# Designing a nanobody against ribosomal protein uL22

The target is large ribosomal subunit protein uL22 from Gammaproteobacteria.

Target sequence: MQVAAKLRYARISAQKARLVADQIRGLPVERAKELLEFSPKKAAEIMVKVLDSAIANAEENEGADIDELKVSTVCVDEGPTQKRWRARAKGRGVRILKRSSHITLTVADR

Starting nanobody, numbered sequentially along the chain: DVQLQASGGGSVQAGGSLRLSCVASQNIEQFFSMGWYRQVPGSQRERVALIRGDRTKYAGSVEGRFTISRDNAKNSIYLQMNNLKPEDSAVYYCRAIDNNIYWGQGTQVTVSS

Here is the predicted structure of the unmutated complex.
Amino acid sequence: MQVAAKLRYARISAQKARLVADQIRGLPVERAKELLEFSPKKAAEIMVKVLDSAIANAEENEGADIDELKVSTVCVDEGPTQKRWRARAKGRGVRILKRSSHITLTVADR
Amino acid sequence: DVQLQASGGGSVQAGGSLRLSCVASQNIEQFFSMGWYRQVPGSQRERVALIRGDRTKYAGSVEGRFTISRDNAKNSIYLQMNNLKPEDSAVYYCRAIDNNIYWGQGTQVTVSS
């Protein structure tokens, strides 16, 4: 049994999200949750919400036993980047990039 | 095979204290984390406290009243429960995590008004 959750347009760069994805891939879901809860990273805060959704989907749709679930896959795709300009007191404006990503996380009991 | 043995439960009046103990069959330094959970009949099991290395986390309802601690030499964790309230009455379970999840048997805590 394998169940997914997806978060589109997460306000985090794909690079930062992939670092966290690598930390949790393959772990029991409860261990992954605790790892994310103790992490100060913004990407971990975002990732735990995706993980919770995947666990809930597995429980509700498939009746899965949480103690047997593991993080099977975590895929991070680069999303749109917004370009913004900010005025500076001593010079011309500065270009600010607001990156995003799409996160797909699956949990499985095998 | 990992075995966890929880003890220390009992009956106590509101405002009292109890200390729970959980002894593991192996070196507890090898676990990713350990913790205490509790369950009231008809409800889902809820996390009470976690310990991971030097870091601890508590449920909001018990923060300031409960303390989790670890004794590596005795392969044990403890839950010191002070200023107990009737809503703390539940079966308390010890849990450990490595590549698998291990649960101890429960120990009953009953707090009377």
């Amino acid at each position: 049994m394998q169940v997914a959750a997806k978060l589109r347009y997460a306000r985090i760069s794909a690079q930062k999200a992939r670092l966290v994805a690598d930390q949790i891939r393959g772990l029991p879901v409860e261990r992954a949750k605790e790892l994310l809860e103790f992490s100060p990273k913004k990407a971990a805060e975002i990732m735990v919400k995706v993980l919770d959704s995947a666990i809930a989907n597995a429980e509700e749709n498939e009746g899965a036993d949480i103690d047997e679930l593991k993080v099977s896959t975590v895929c991070v795709d680069e999303g749109p980047t917004q370009k913004r300009w900010r005025a500076r007191a001593k010079g011309r404006g500065v270009r600010i990039l607001k990156r995003s990503s799409h996160i797909t996380l699956t949990v499985a009991d095998r | 095979d990992v075995q966890l043995q929880a003890s220390g439960g009992g009956s106590v009046q509101a405002g009292g204290s109890l200390r729970l103990s959980c002894v593991a069959s192996q070196n507890i330094e090898q676990f990713f984390s350990m913790g205490w959970y509790r369950q009231v009949p008809g409800s889902q099991r809820e996390r009470v406290a976690l310990i991971r290395g030097d870091r601890t986390k508590y449920a909001g309802s018990v923060e300031g009243r409960f303390t989790i601690s670890r004794d590596n030499a005795k392969n044990s964790i403890y839950l010191q429960m002070n200023n107990l309230k009737p809503e703390d009455s539940a079966v308390y379970y010890c849990r450990a995590i490595d590549n698998n999840i291990y649960w101890g048997q429960g120990t009953q805590v009953t707090v009377s008004s």

All structures and binding effects here are computed estimates that await experimental testing.

## Variant 1: p.Leu50Trp

The binder's Leu50, in CDR2, rests against the target's Glu34. Following p.Leu50Trp, the binder is predicted to bind far less tightly than the starting design, which remains the current lead. The variant cannot be placed reliably on the target. The large indole ring probably needs more room than this site offers.

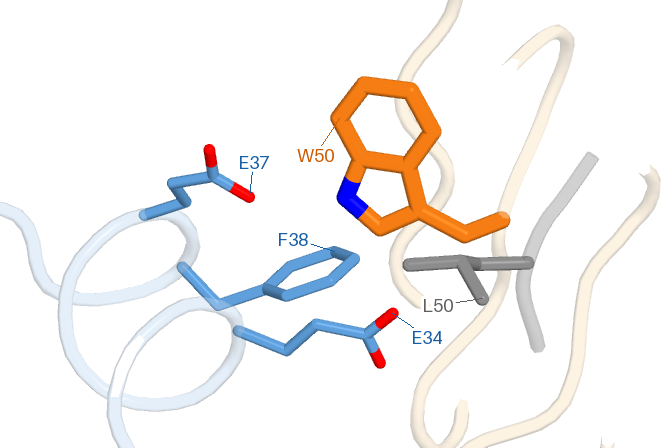
Close-up of p.Leu50Trp near target Glu34, Glu37 and Phe38, with the old side chain gray, the new one orange and target residues blue. Only one of the repeated predictions is pictured each time, with dashes for its possible hydrogen bonds; the discussion ignores those that don't recur across predictions.

## Variant 2: p.Leu50His and p.Asn99Asp

Leu50 changes again, together with CDR3's Asn99, which hydrogen-bonds to target Arg31. The pair is expected to weaken binding greatly and is dropped. No dependable binding geometry emerges. A polar ring may replace leucine poorly, but this variant alone cannot separate the mutations.

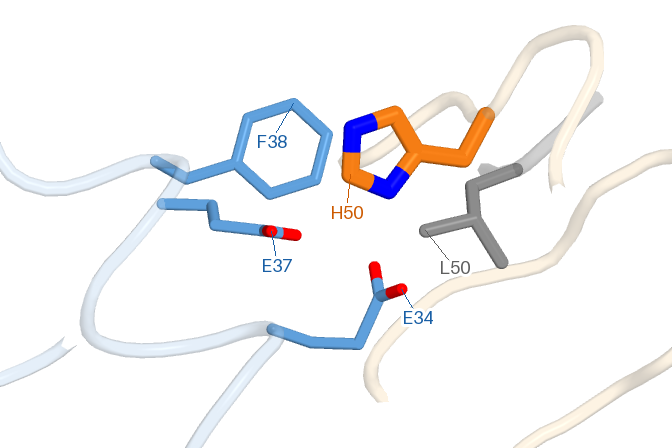
Position 50 in p.Leu50His, with target Glu34, Glu37 and Phe38.

## Variant 3: p.Ile97Ser

Ile97, in CDR3, lies against target Glu30 and Arg31. Compared with the current lead, p.Ile97Ser is computed to be worse, and its placement is uncertain. Charged residues have nonpolar stems that isoleucine can cover, and the small, polar serine probably gives up that packing.

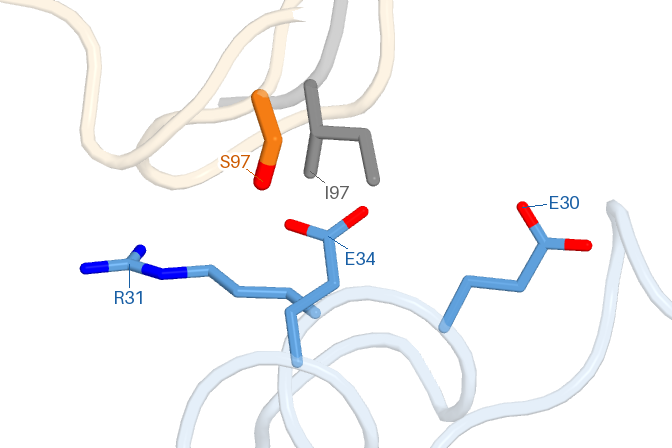
The p.Ile97Ser site beside target Glu30, Arg31 and Glu34.

## Variant 4: p.Phe32Asn

Phe32, in CDR1, contacts target Arg31 and Leu35. Carrying p.Phe32Asn, the binder is predicted to bind much worse than the current lead. Its new contacts cannot be established, but a short amide is unlikely to cover the leucine and the arginine stem as a phenyl ring does.

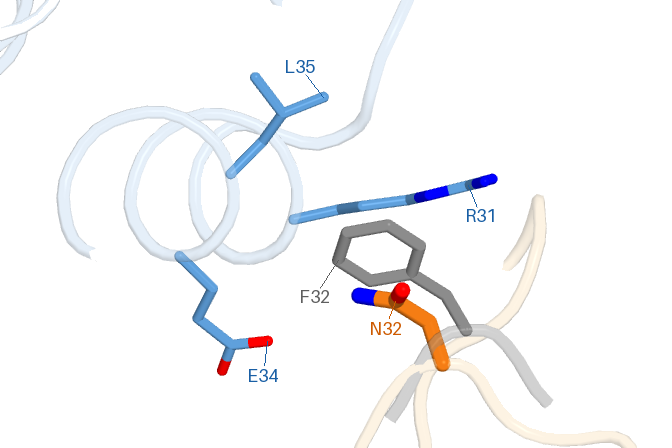
A view of p.Phe32Asn with target Arg31, Glu34 and Leu35.

## Variant 5: p.Arg55Met

Arg55, in CDR2, leans on target Phe38 and hydrogen-bonds to its backbone. After p.Arg55Met, the binder is modelled to bind more tightly, and this variant becomes the current lead.

Met55 loses the hydrogen bond but keeps the packing. A flexible, nonpolar side chain plausibly suits the aromatic ring better and avoids the cost of pulling a charge away from water. An interface hydrogen bond is not always worth keeping.

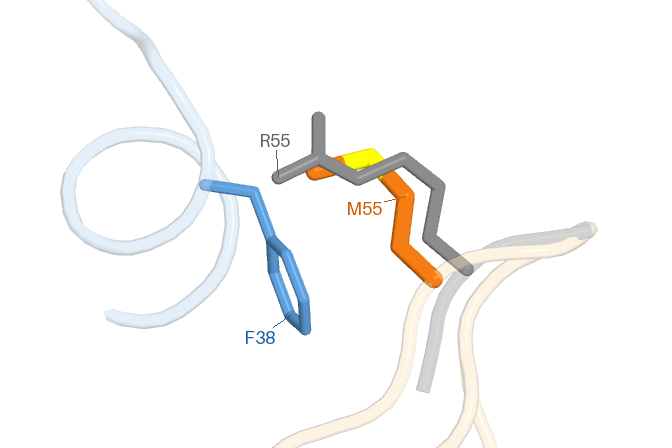
The mutation p.Arg55Met next to target Phe38.

## Variant 6: p.Ser33His

Ser33, in CDR1, hydrogen-bonds to target Glu34. The mutation p.Ser33His is expected to weaken binding sharply, and the model finds no convincing way to dock the variant. Histidine can also donate a hydrogen bond, but its ring probably does not fit where the small hydroxyl sits.

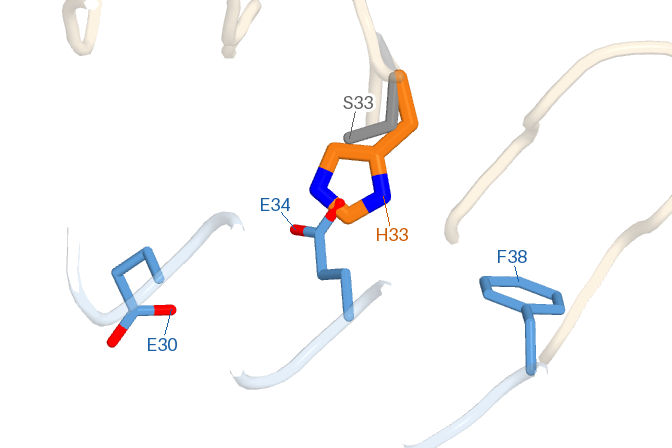
The p.Ser33His variant laid onto the earlier design's pose, with target Glu30, Glu34 and Phe38.

## Variant 7: p.Leu50Tyr and p.Met55Gln

In the current lead, Leu50 touches target Glu34 and Phe38, while Met55 touches Phe38. Against that reference, the double mutant is predicted to be far worse, with an unresolved interface. Tyrosine may crowd position 50, and glutamine may dilute the nonpolar contact at 55; either could be responsible.

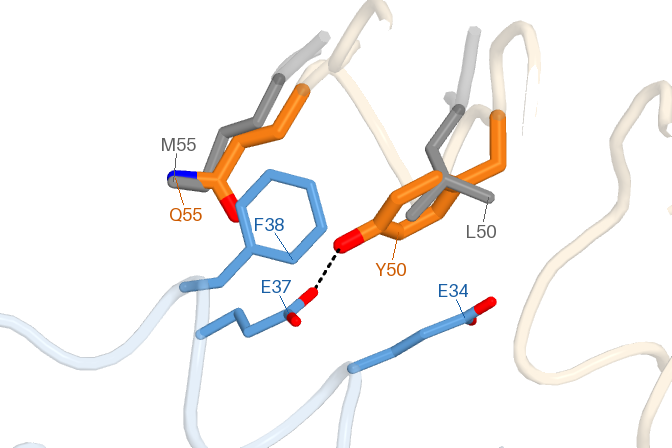
Close-up of p.Leu50Tyr and p.Met55Gln with target Glu34, Glu37 and Phe38.

## Variant 8: p.Arg95Lys and p.Asn99Gln

In CDR3, Arg95 forms salt bridges with target Glu30 and Glu34, and Asn99 hydrogen-bonds to target Arg31. With both mutations, the binder is computed to bind worse than the current lead, and its orientation is in doubt. Both changes look conservative, yet lysine lacks arginine's broad guanidinium group and glutamine reaches farther than asparagine. Either might misalign a polar contact.

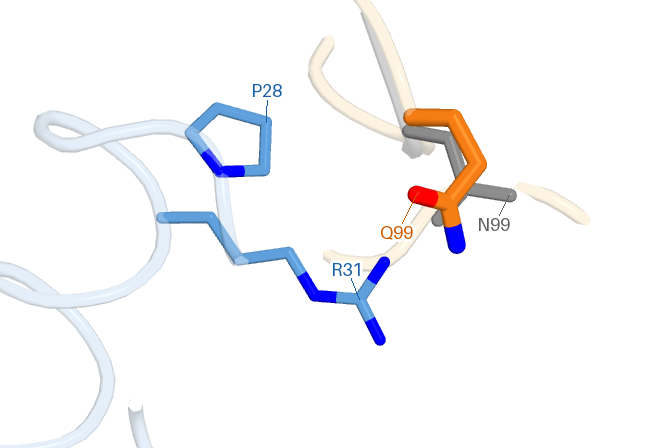
The p.Asn99Gln site with target Pro28 and Arg31.

## Variant 9: p.Arg52Ala and p.Asn100Ser

Arg52, in CDR2, sits against target Phe38, while Asn100, in CDR3, only grazes target Pro28. Following these mutations, the binder is predicted to bind far more tightly, and both pass into the new current lead.

Ala52 still meets Phe38, and Ser100 remains marginal to Pro28, so the contacts alone do not explain the gain. Removing another bulky, charged side chain beside Phe38 may help, although neither mutation is tested alone.

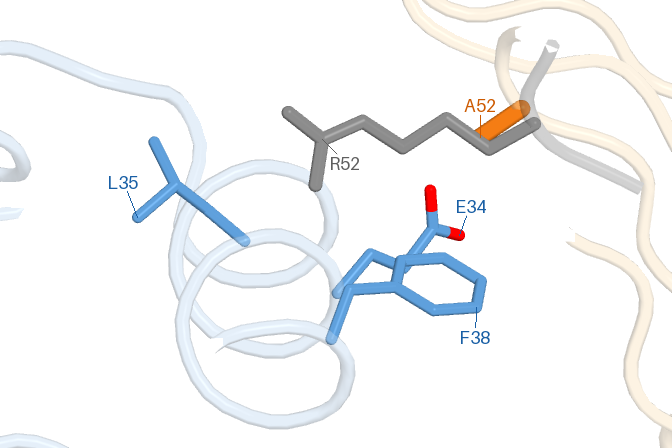
A view of p.Arg52Ala with target Glu34, Leu35 and Phe38.

## Variant 10: p.Asp98Tyr

Asp98, in CDR3, hydrogen-bonds through its backbone to target Arg31. Introducing p.Asp98Tyr is expected to weaken binding severely, so it is not kept. Tyr98 hardly reaches Arg31, and the binder's Asn99 also loses its hydrogen bond to that residue. The bulky ring probably shifts the loop, disturbing even contacts made by the main chain.

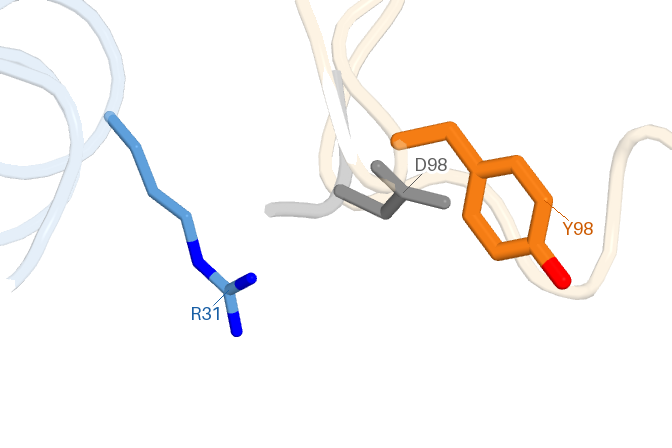
The mutation p.Asp98Tyr beside target Arg31.

## Variant 11: p.Phe32Leu and p.Arg95Lys

Phe32 now contacts target Arg31, Glu34 and Leu35, and Arg95 forms a salt bridge with Glu34. Relative to the current lead, the computed binding of this pair is far worse. No trustworthy complex is obtained. Leucine preserves hydrophobicity and lysine preserves charge, which suggests that shape matters at one or both positions.

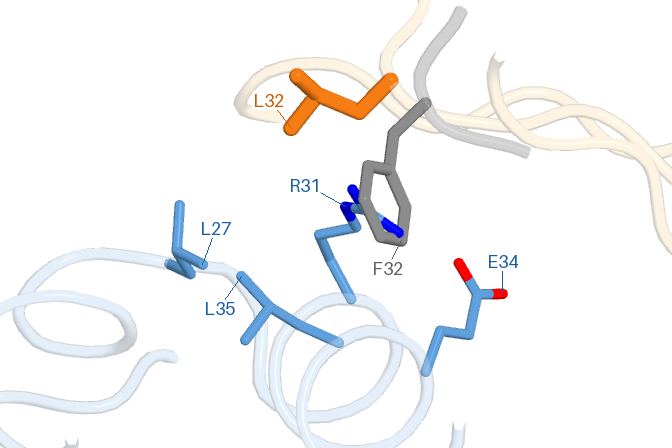
Position 32 in p.Phe32Leu, with target Leu27, Arg31, Glu34 and Leu35.

## Variant 12: p.Asp98Thr

Asp98 still offers its backbone to target Arg31. Carrying p.Asp98Thr, the binder is predicted to bind about as well as the current lead, which stays unchanged. Thr98 keeps the backbone hydrogen bond, although the binder's Ile101 loses contact with target Glu30. The negative charge at 98 thus appears dispensable, provided the replacement lets the loop hold its shape.

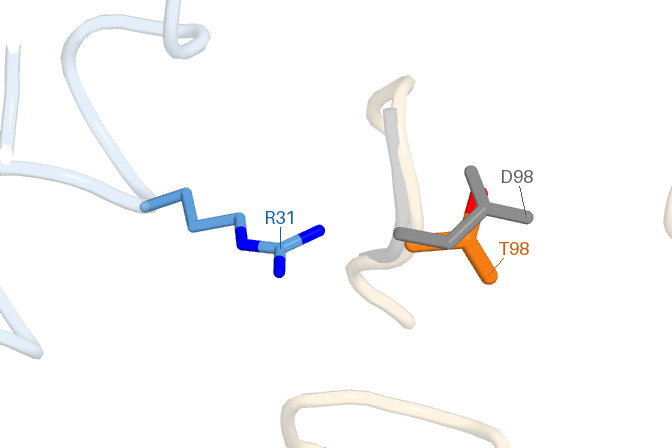
Close-up of p.Asp98Thr and target Arg31.

## Variant 13: p.Ala52Val and p.Ile101Val

Ala52 touches target Phe38, and Ile101, in CDR3, touches target Glu30 and Asp67. After both become valine, the binder is modelled to bind more tightly and takes over as the current lead.

Val52 stays against Phe38. Val101 keeps Asp67 but loses Glu30, and the binder's Phe32 no longer touches target Glu34. Valine may fill the space beside Phe38 better than alanine, but the gain belongs to the pair.

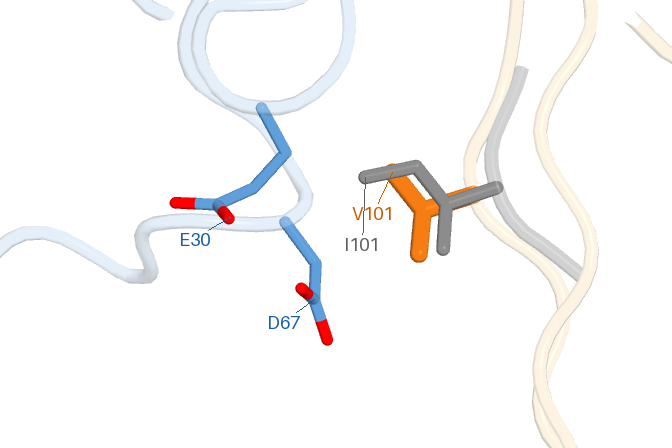
The p.Ile101Val site with target Glu30 and Asp67.

## Variant 14: p.Phe32Gln and p.Ile97Tyr

Phe32 covers target Arg31 and Leu35, while Ile97 covers Glu30 and Arg31. Together, these mutations are expected to weaken binding greatly, and the variant has no well-defined position on the target. Both nonpolar contacts with Arg31 change at once, so lost packing at 32, crowding at 97 or both could be the cause.

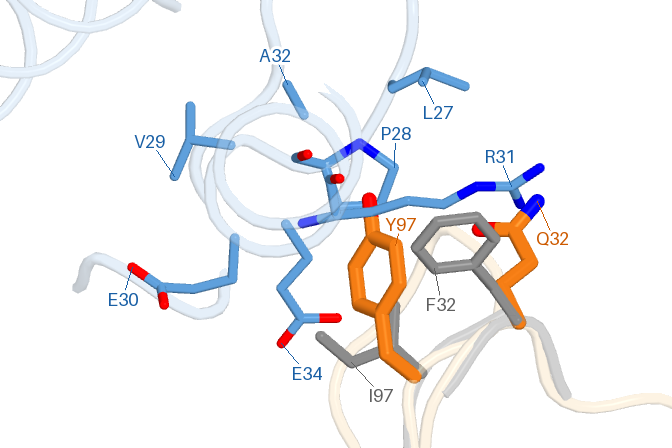
The variant with p.Phe32Gln and p.Ile97Tyr laid onto the earlier design's pose, near target residues including Glu30, Arg31 and Glu34.

## Variant 15: p.Phe32Met and p.Val52Met

Phe32 rests on target Arg31 and Leu35, and Val52 on target Phe38. Compared with the current lead, the predicted outcome is far worse, and the new contacts are indeterminate. Methionine is nonpolar, but it may lack the flat face useful at 32 or be too long for 52.

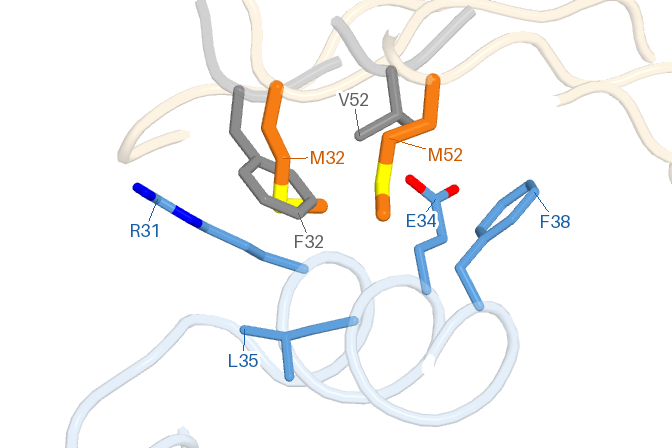
A view of p.Phe32Met and p.Val52Met with target Arg31, Glu34, Leu35 and Phe38.

## Variant 16: p.Ser33Ala and p.Arg95Ser

Ser33 and Arg95 both engage target Glu34, by a hydrogen bond and a salt bridge respectively. With these mutations, the binder is computed to bind much worse than the current lead, and it cannot be docked with any certainty. Losing the hydroxyl and the positive charge together probably leaves the Glu34 carboxylate poorly satisfied.

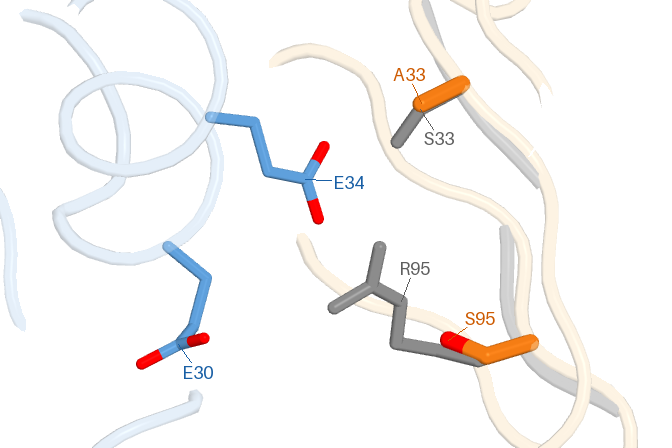
The variant with p.Arg95Ser and p.Ser33Ala laid onto the earlier design's pose, with target Glu30 and Glu34.

## Variant 17: p.Met55Tyr and p.Arg95Asn

Met55 lies against target Phe38, and Arg95 pairs with target Glu34. Following both mutations, the binder is predicted to bind far less tightly, with no clear binding mode. Neutral asparagine cannot form the salt bridge, which may suffice to explain the loss. Whether tyrosine alone suits position 55 remains open.

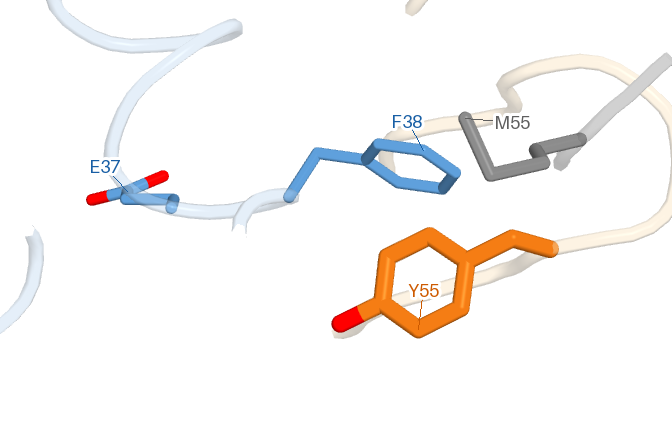
Close-up of p.Met55Tyr with target Glu37 and Phe38.

## Variant 18: p.Asn99Asp

Asn99 hydrogen-bonds to target Arg31 and makes a backbone hydrogen bond with target Lys70. The mutation p.Asn99Asp is expected to leave binding about as it is, and is not adopted.

Asp99 forms a salt bridge with Arg31, but the Lys70 bond disappears, so gain and loss may cancel. This tolerance also points to p.Leu50His as the likelier problem in variant 2, although the background differs.

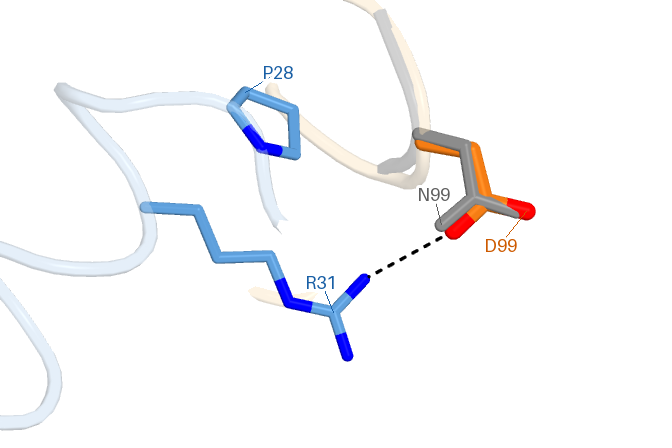
The mutation p.Asn99Asp near target Pro28 and Arg31.

## The final design

The best design overall is variant 13, which differs from the start by p.Arg52Val, p.Arg55Met, p.Asn100Ser and p.Ile101Val. It is predicted to bind far better than the starting nanobody, through a confidently modelled interface.

Final sequence: DVQLQASGGGSVQAGGSLRLSCVASQNIEQFFSMGWYRQVPGSQRERVALIVGDMTKYAGSVEGRFTISRDNAKNSIYLQMNNLKPEDSAVYYCRAIDNSVYWGQGTQVTVSS

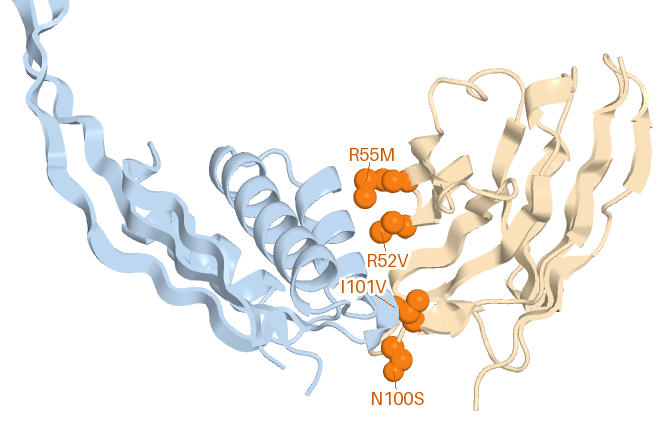
The whole final complex, with the target pale blue, the binder pale orange and side chains that differ from the start shown as orange spheres.

## What this target wants from a binder

The site is mainly a helical surface running from target Glu30 to Phe38. Around Phe38, the predictions favor nonpolar side chains of modest size: the binder's Leu50, Val52 and Met55. Both original arginines at 52 and 55 give way in improved designs, whereas every variant with a ring at 50 fares far worse.

At the target's acidic residues, the predictions favor well-placed polar partners. The binder's Ser33 and Arg95 hold Glu34, and every variant altering either is computed to bind worse, though Arg95 is never changed alone. Arg47 and Lys57 form salt bridges with target Glu37, and Trp103 hydrogen-bonds to target Asp67 alongside the packing of Val101. Positions 47, 57 and 103 are untested.

Target Arg31 appears to want both nonpolar cover and hydrogen bonds. The predictions favor keeping the binder's Phe32, which also covers target Leu35, and Ile97, while position 98 tolerates aspartate or threonine and position 99 asparagine or aspartate. They argue against bulky rings at 33, 50 and 98, small polar replacements at 32 and 97, and stripping Glu34 of its partners.